Designing a minibinder against a helix-hairpin-helix DNA-binding protein

The target was a class 1 helix-hairpin-helix DNA-binding protein from Gammaproteobacteria, or possibly one domain of it.

Target sequence: MAKNNELAANLRDIADLLKGQKANPFRVNAYLNAAKTIDALTEPVEDLLKREGFTALLDLPGIGEGIARSINEYIVTGRMSRLESLQTGHDPVALFEQIPGIGPRSAHRIIETLHIDSLEALELAAYNGRLKAVPGFSTKKIALVQTWLDRVLGYRRPHIEPQQPIAEPPVSLLLKIDEQYRRKAEAGDLPTIAPKRFNPNGEAWLPILHTTQKGWHFTALYSNTARAHQLDRVKDWVIITFHDDQHHEGQHTVVTETRGVAMGRRVVRGREKECGDLQSTIA

Starting binder sequence: QIDPEEWARFVMRMLKRNGIIPRDDDDEDNKEMFRKLLFFISPFLRSRNGDDDDDDDFRRRRR

Co-folded model of the target and the binder:
Amino acid sequence: MAKNNELAANLRDIADLLKGQKANPFRVNAYLNAAKTIDALTEPVEDLLKREGFTALLDLPGIGEGIARSINEYIVTGRMSRLESLQTGHDPVALFEQIPGIGPRSAHRIIETLHIDSLEALELAAYNGRLKAVPGFSTKKIALVQTWLDRVLGYRRPHIEPQQPIAEPPVSLLLKIDEQYRRKAEAGDLPTIAPKRFNPNGEAWLPILHTTQKGWHFTALYSNTARAHQLDRVKDWVIITFHDDQHHEGQHTVVTETRGVAMGRRVVRGREKECGDLQSTIA
Amino acid sequence: QIDPEEWARFVMRMLKRNGIIPRDDDDEDNKEMFRKLLFFISPFLRSRNGDDDDDDDFRRRRR
């Protein structure tokens, strides 16, 4: 329980720093309540994580996604990037650059391709095959990432790999959600939000879809990212996030393929082979 | 079991992850975004027949 005490203290430190920055009181209270929840645990949080995985943290009272990430990072690295960010500044590129062989360009490609920003998410991608989809990531580079993450994050590979299949929606369902989103967005039939980034006028232009199908809770929206803006693909790239009642979660981006036999068709980025197999079966 | 607040928190995480809202920004804009998401999610999630995509046609279609 000494580790739980240190974690709770770190969460309270984050709350204090946020309060000093005049942060939203809801955020300050979220960290204080999370600290109380950690204090109330009857077991080490590490044991809870080992037994039930990351989503068990999301089930704890008062612990949302940001705090759960900080807890998981603390357990596996001994560091809380959120706390360090409040003290000195946060940079997910710098976070990934800690890995030998990963420079700024490689770190940027990881973030842009996989939409991840934590060492835990990178570890999962390194072992479940998603990291192969990142430009410039050879088998050798992936092995370097795996080796470093194993050392820093603990025994993740031996304890996690037998679980390898991430429960995810089939690509046929993801493509169905993509079609539904694009149709309703073009028809003006979706509520809109005002993204903070790339939106100097504060315009509520970004359509958002929430829907539940086949046990999955989906949220779809256009890709308002730096890369999508750079390539003029904001309204072509549809980000689809998903989670289920067993707290399996993830996201994929659906894009219009620009080359090969699937040129002009919608494909799930990183799962193009499955999309091709689906087309062959249907045709 | 996911309730509307948990779904809204998940969406906030994904918006931050994708750079749509600031990841370290904890100001009133993020609080307002959370309330707006909660509003959009809640009627959909609480509807007895709102598990599919026909919520957008709520006021009319029988067939």

All structures and binding outcomes here were computed, not measured.

1. Under Phe10→Gly and Arg13→Tyr, the predicted interface with the target became weaker. Both mutations lay in the binder's first helix. Neither the starting design nor this candidate could be placed reliably on the target, so contacts could not explain the result. Glycine generally destabilizes helices and may have done so here, but its effect could not be separated from that of the tyrosine. The starting sequence remained the working design.

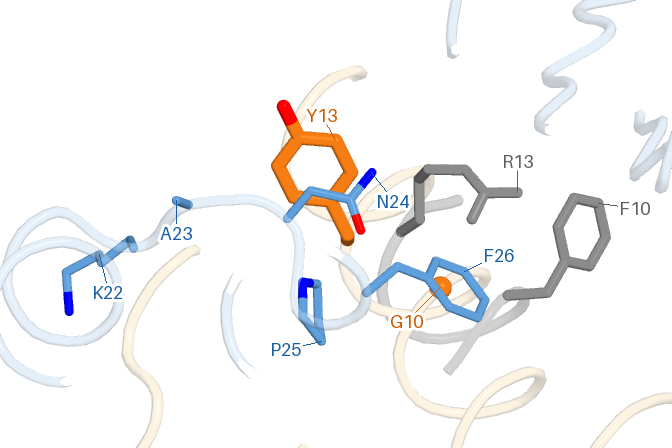
Phe10→Gly and Arg13→Tyr near target Lys22, Asn24 and Phe26, with the old binder laid onto the new pose, old side chains in gray, new ones in orange and target residues in blue. These views use one predicted model apiece and draw its polar contacts as dashes; the description keeps to bonds found in a majority of the models.

2. Due to Trp7→Phe in the first helix and Asp26→Asn in the following loop, the modelled interaction was undermined. One mutation shrank an aromatic side chain and removed its hydrogen-bond donor, while the other removed a negative charge with little change in shape. The binder's placement was uncertain both before and after, which left the cause unknown. Neither mutation was kept.

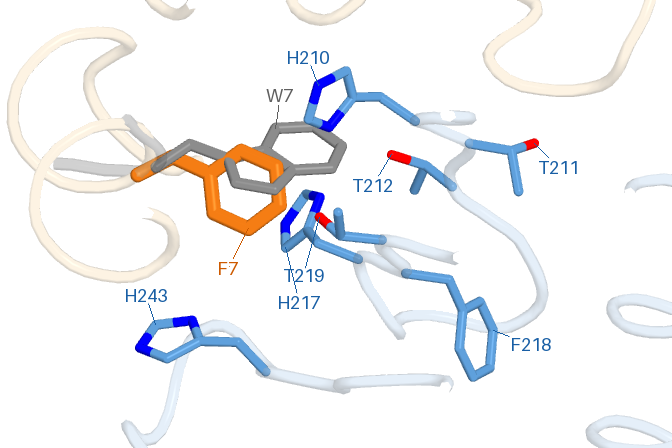
Trp7→Phe among target His210, Thr211, His217, Phe218, Thr219 and His243.

3. Once Ile2→Val was in the sequence, predicted affinity was higher. The binder now took up a defined position, with Val2, in its N-terminal loop, resting against target His217. Valine keeps the branched, nonpolar character of isoleucine with one carbon fewer. The smaller group may have fitted better beside the histidine ring, although there was no trustworthy earlier contact for comparison. This candidate became the working design.

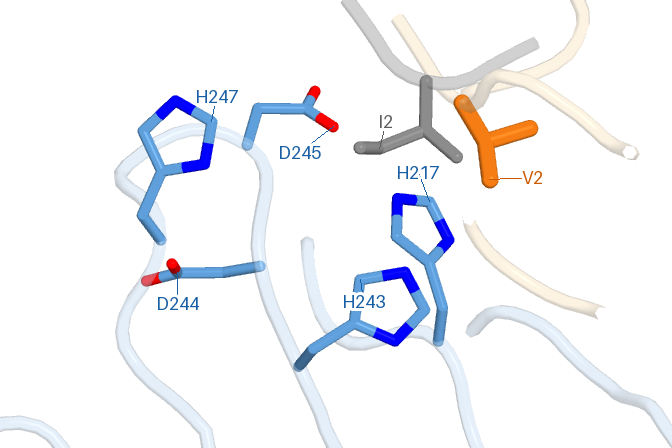
Ile2→Val with target His217, His243, Asp244, Asp245 and His247.

4. Introducing Lys36→Ile in the second helix gave a decline in predicted binding. The lysine had only grazed target Thr192 and Ile193. The isoleucine grazed Ile193 alone, and the binder shifted. A plausible reading was that a flexible, charged residue suited this edge of the interface better than a hydrophobic one that found little to pack against. Lys36 stayed.

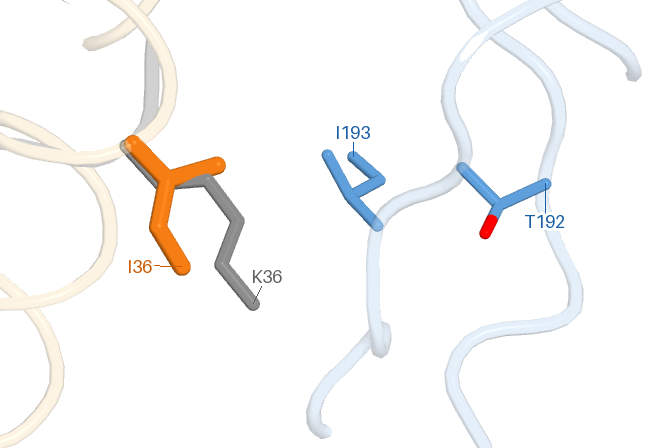
Lys36→Ile beside target Thr192 and Ile193.

5. The call for Arg17→Met, Asn18→Gln, Asp55→Asn and Phe58→Arg was that predicted binding went sharply down. In the working design's first helix, Arg17 had packed and formed a salt bridge with target Asp117, while Asn18 had lain against target Ile239 and hydrogen-bonded to Gln251. Binder Asp55 and Phe58, in the third helix, had no lasting partners. The candidate could no longer be positioned with confidence. Methionine cannot form a salt bridge, and glutamine holds its amide farther out than asparagine, so the first-helix mutations were the likelier causes, though neither was tested alone. All four were discarded.

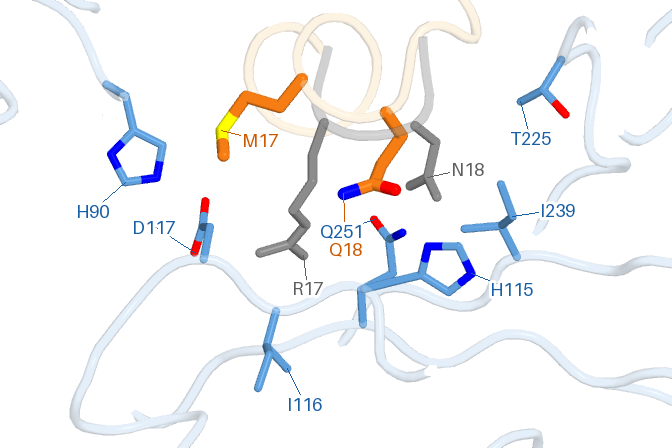
Arg17→Met and Asn18→Gln with target residues including Asp117, Ile239 and Gln251.

6. For the candidate with Arg9→Glu and Met33→Gln, binding was expected to decrease greatly relative to the working design. Binder Met33, in the second helix, had packed against target Ile193, whereas Arg9, in the first, had made no consistent contact. Afterward the binder had no reliable placement. A polar amide is a poorer partner for isoleucine than methionine is, which could account for the loss, but the charge reversal at position 9 might also have disturbed the binder. The working design was unchanged.

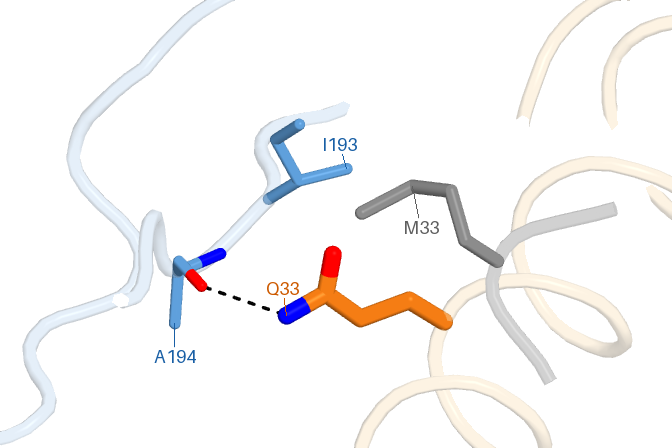
Met33→Gln near target Ile193 and Ala194.

7. Under Phe58→Leu, the predicted interface became neither appreciably stronger nor weaker. This third-helix position had no stable contact with the target as either an aromatic or an aliphatic residue, which was consistent with its tolerating the swap. Elsewhere, binder Ile20 gained packing against target Leu221, without a clear net benefit. Phe58 was retained.

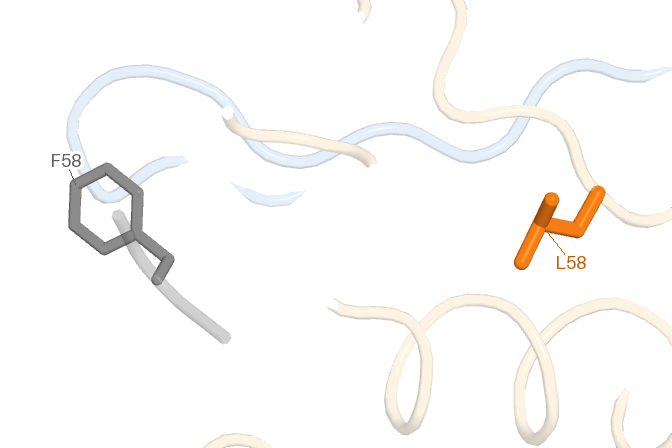
Phe58→Leu, with the old binder laid onto the new pose and no target residue near enough to draw.

8. Due to Val11→Thr and Leu37→Ile, the modelled interaction was greatly reinforced. In the first helix, Val11 had packed against target Thr219, whereas Thr11 hydrogen-bonded to target His210. In the second helix, Leu37 had brushed target Ile208 and His210, and Ile37 extended that light contact to Ile193. The binder also moved, bringing its Met14 against target Thr219 and Ile239 and its Ile20 against target Leu206. Threonine is close to valine in shape but offers a hydroxyl, so it may have supplied a polar anchor on the target's strands without adding bulk. The gain could be credited only to the pair, and both mutations entered the working design.

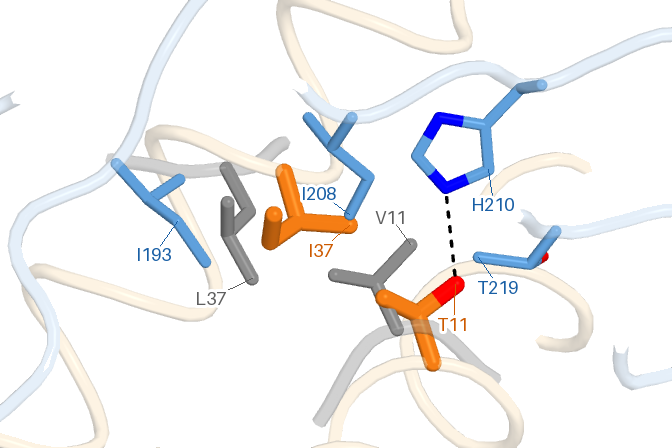
Val11→Thr and Leu37→Ile with target Ile193, Ile208, His210 and Thr219, the old binder superimposed on the new pose.

9. Once Pro22→Tyr and Asp54→Gln were in the sequence, predicted affinity was essentially unchanged. In the loop after the first helix, Pro22 had packed against target Arg27 and Lys196, and the tyrosine kept only Lys196. In the third helix, the neutral Gln54 lost the salt bridge that aspartate had made with target Lys184. The binder shifted as well. Either those contacts contributed little, as is common for exposed salt bridges, or the movement compensated for them. The candidate was set aside.

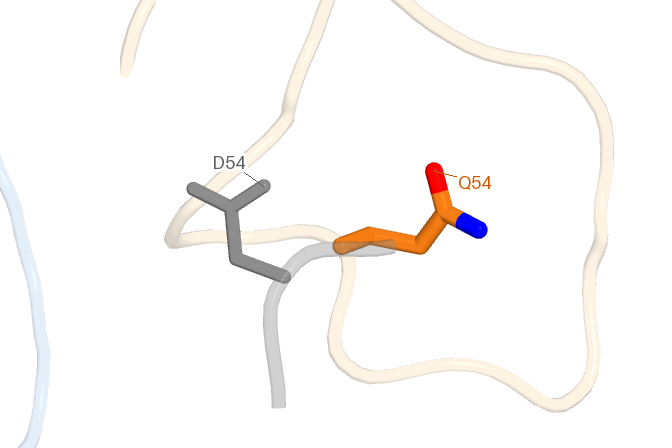
Asp54→Gln, with the old binder overlaid on the new pose and no target residue within drawing distance.

10. Introducing Asp55→Gly gave no real shift in predicted binding. The third-helix aspartate had only skimmed target Gln213, and after the binder moved, the glycine skimmed target Lys184. The side chain apparently contributed little in this arrangement, and even the flexibility of glycine brought no evident penalty. Asp55 stayed in the working design.

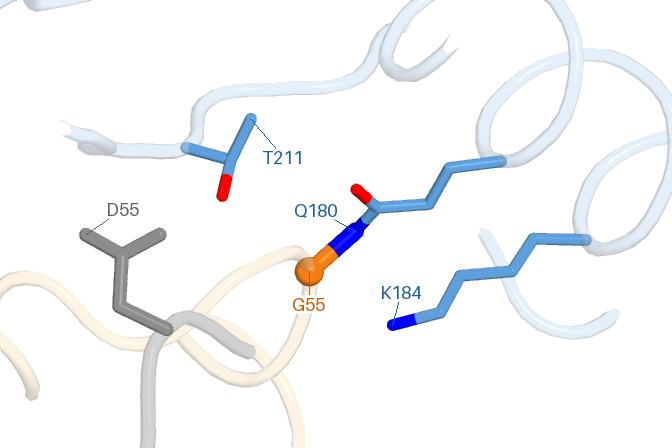
Asp55→Gly with target Gln180, Lys184 and Thr211, the old binder laid onto the new pose.

11. The call for Ile21→Val, Glu32→Lys, Ile37→Val and Phe40→Trp was that predicted binding went down. Loop residue 21 lost its faint contact with target Lys196. In the second helix, residue 32 remained unengaged, and Val37 brushed His210 but no longer Ile193 or Ile208 of the target. Trp40 kept the phenylalanine's packing against target Pro191 and Ile208 and added Ile193. As the binder shifted, its Thr11 gained a hydrogen bond to target Thr219, its Asn18 lost the one to target Gln251, and its Ile20 exchanged target Leu221 and Asn224 for Ile193. The losses may have outweighed the gains, but no single mutation could be blamed. None was carried forward.

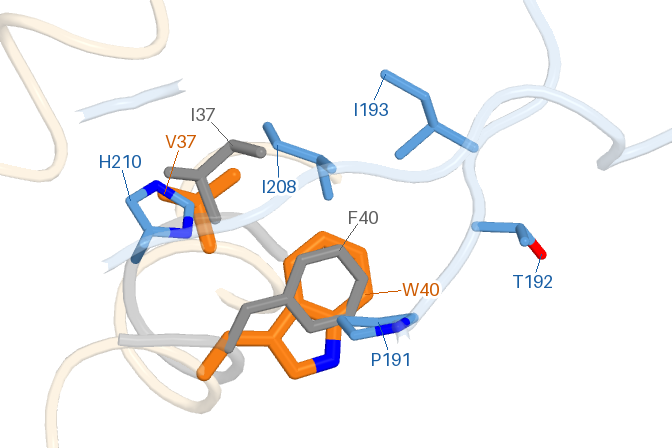
Phe40→Trp and Ile37→Val with target Pro191, Thr192, Ile193, Ile208 and His210.

12. For the Leu15→Phe candidate, binding was expected to decrease relative to the working design. The first-helix leucine had packed against target Ile193, and the larger ring reached Ile208 and Leu221 too. However, the binder moved, its Ile20 left target Asn224, and its Asp29 lost a salt bridge with target Lys196. The ring probably took up enough room in this hydrophobic patch to unsettle the nearby loop, so that added local packing came at a cost elsewhere. Leu15 was kept.

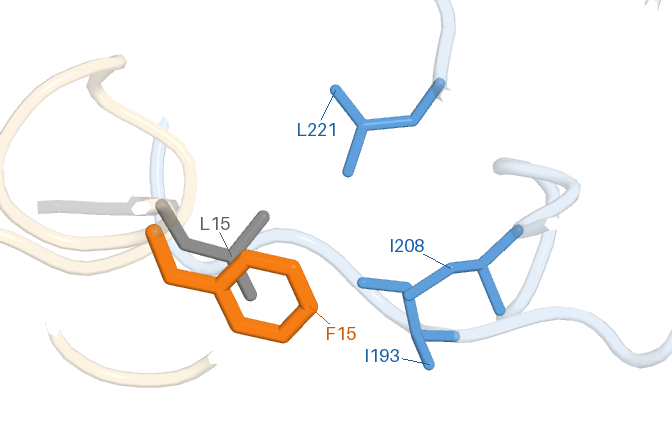
Leu15→Phe among target Ile193, Ile208 and Leu221.

13. Under Asp29→Gln, the predicted interface stayed about as strong as before. In the second helix, Asp29 had packed against and hydrogen-bonded to target Asn24, besides pairing with the charge of target Lys196. In the shifted complex, Gln29 gave up Asn24 but packed against Lys196 and hydrogen-bonded to it. A neutral polar group thus seemed an adequate substitute for the charge. With no advantage, the mutation was not adopted.

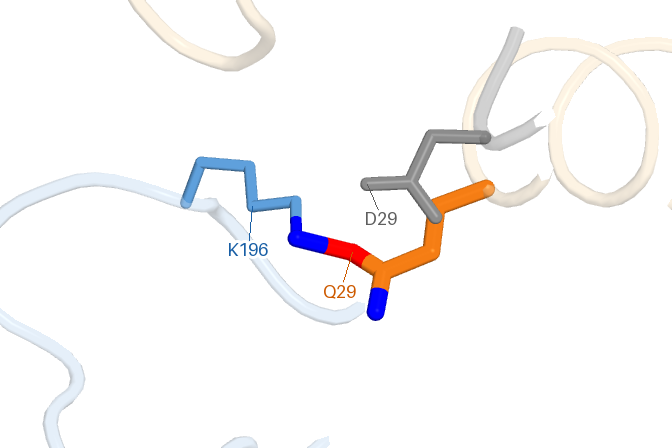
Asp29→Gln beside target Lys196, the old binder superimposed on the new pose.

14. Due to Phe10→Leu, Ile20→Leu, Arg23→His and Asp54→Glu, the modelled interaction was undermined. The binder shifted, and its residue 10 kept target His243 but lost Glu249. In the loop, Leu20 preserved the isoleucine's packing against target Pro195, Leu206, Leu221 and Asn224, along with its backbone hydrogen bond to Lys196. Binder His23, shorter than arginine and mostly neutral, lost both packing and a salt bridge with target Glu120, and binder Glu54 did not maintain the bridge to target Lys184. That last bridge had also disappeared in candidate 9 without net harm, so suspicion fell more on positions 10 and 23. The candidate was dropped.

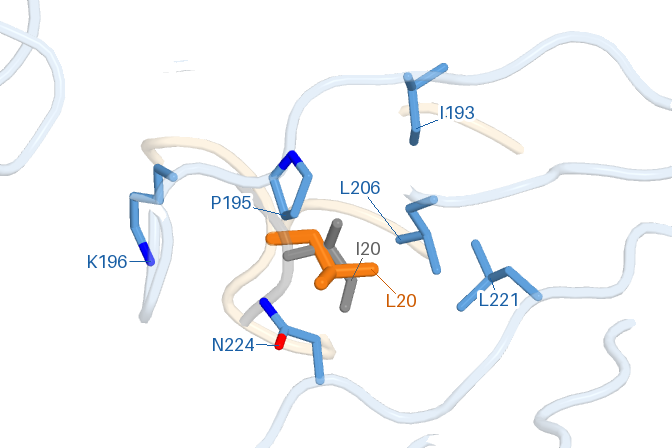
Ile20→Leu with target Ile193, Pro195, Lys196, Leu206, Leu221 and Asn224.

15. Once Phe10→Arg, Asp27→Glu, Phe44→Tyr and Arg59→Tyr were in the sequence, predicted affinity was higher. Binder Phe10 had simply packed against target His243 and Glu249. Arg10 kept the His243 packing, hydrogen-bonded to target His247 and formed a salt bridge with Glu249, a natural match for this polar, acidic patch. Binder positions 44 and 59 had lacked stable partners. Now Tyr44, in the second helix, lay against target Thr211 and hydrogen-bonded to the backbone of Thr212. Tyr59, in the third, packed among target Lys184, Leu190, Pro191 and Leu209 and hydrogen-bonded to the backbone of His210. The binder shifted and its Trp7 gained target Phe218, while its residue 27 stayed out of contact. Side chains that combined packing with hydrogen bonding probably drove the gain, though their shares were unknown. All four mutations were kept.

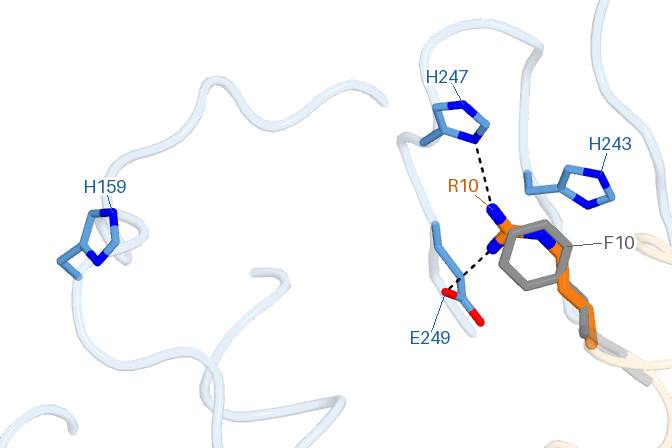
Phe10→Arg with target His159, His243, His247 and Glu249.

Candidate 15 was the best design overall, with a confidently modelled interface and predicted binding far better than at the start. It carried Ile2→Val, Phe10→Arg, Val11→Thr, Asp27→Glu, Leu37→Ile, Phe44→Tyr and Arg59→Tyr.

Final binder sequence: QVDPEEWARRTMRMLKRNGIIPRDDDEEDNKEMFRKILFFISPYLRSRNGDDDDDDDFYRRRR

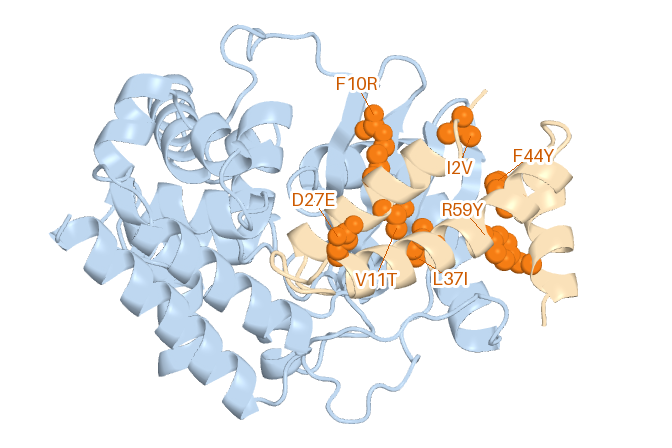
The whole final complex, with the target in pale blue, the binder in pale orange and side chains that differ from the start as orange spheres.

The predictions favored a binder whose first helix lay on the target's strands and mixed nonpolar packing with polar anchors. That meant a small branched residue at position 2 against target His217, tryptophan at 7 around target His210 and Phe218, and methionine at 14 against target Leu221 and Ile239. The anchors were a long positive side chain at 10 for target Glu249, a small hydroxyl at 11 for His210, and arginine and asparagine at 17 and 18 for Gln251. Most of these preferences were inferred from grouped mutations or from the final model alone.

Around target Ile193, the models favored leucine at binder position 15, methionine at 33 and phenylalanine at 40, with an aliphatic residue at 20 reaching target Leu206 and Leu221. Tyrosines at 44 and 59 offered both a ring for packing and a hydroxyl for the target's backbone. Complementary charges completed the final interface, including binder Arg23 with target Glu120, binder Asp24 with target Arg27 and Arg82, and binder Asp56 with target Arg183 and Lys184.

The predictions disfavored phenylalanine at binder position 15 and isoleucine at 36. They also went against combinations that shrank residues 7 or 10, removed the charge at 23, or enlarged residue 40 while trimming 21 and 37. The combinations to avoid most were those that replaced Arg17 and Asn18, or made residue 33 polar while reversing the charge at 9.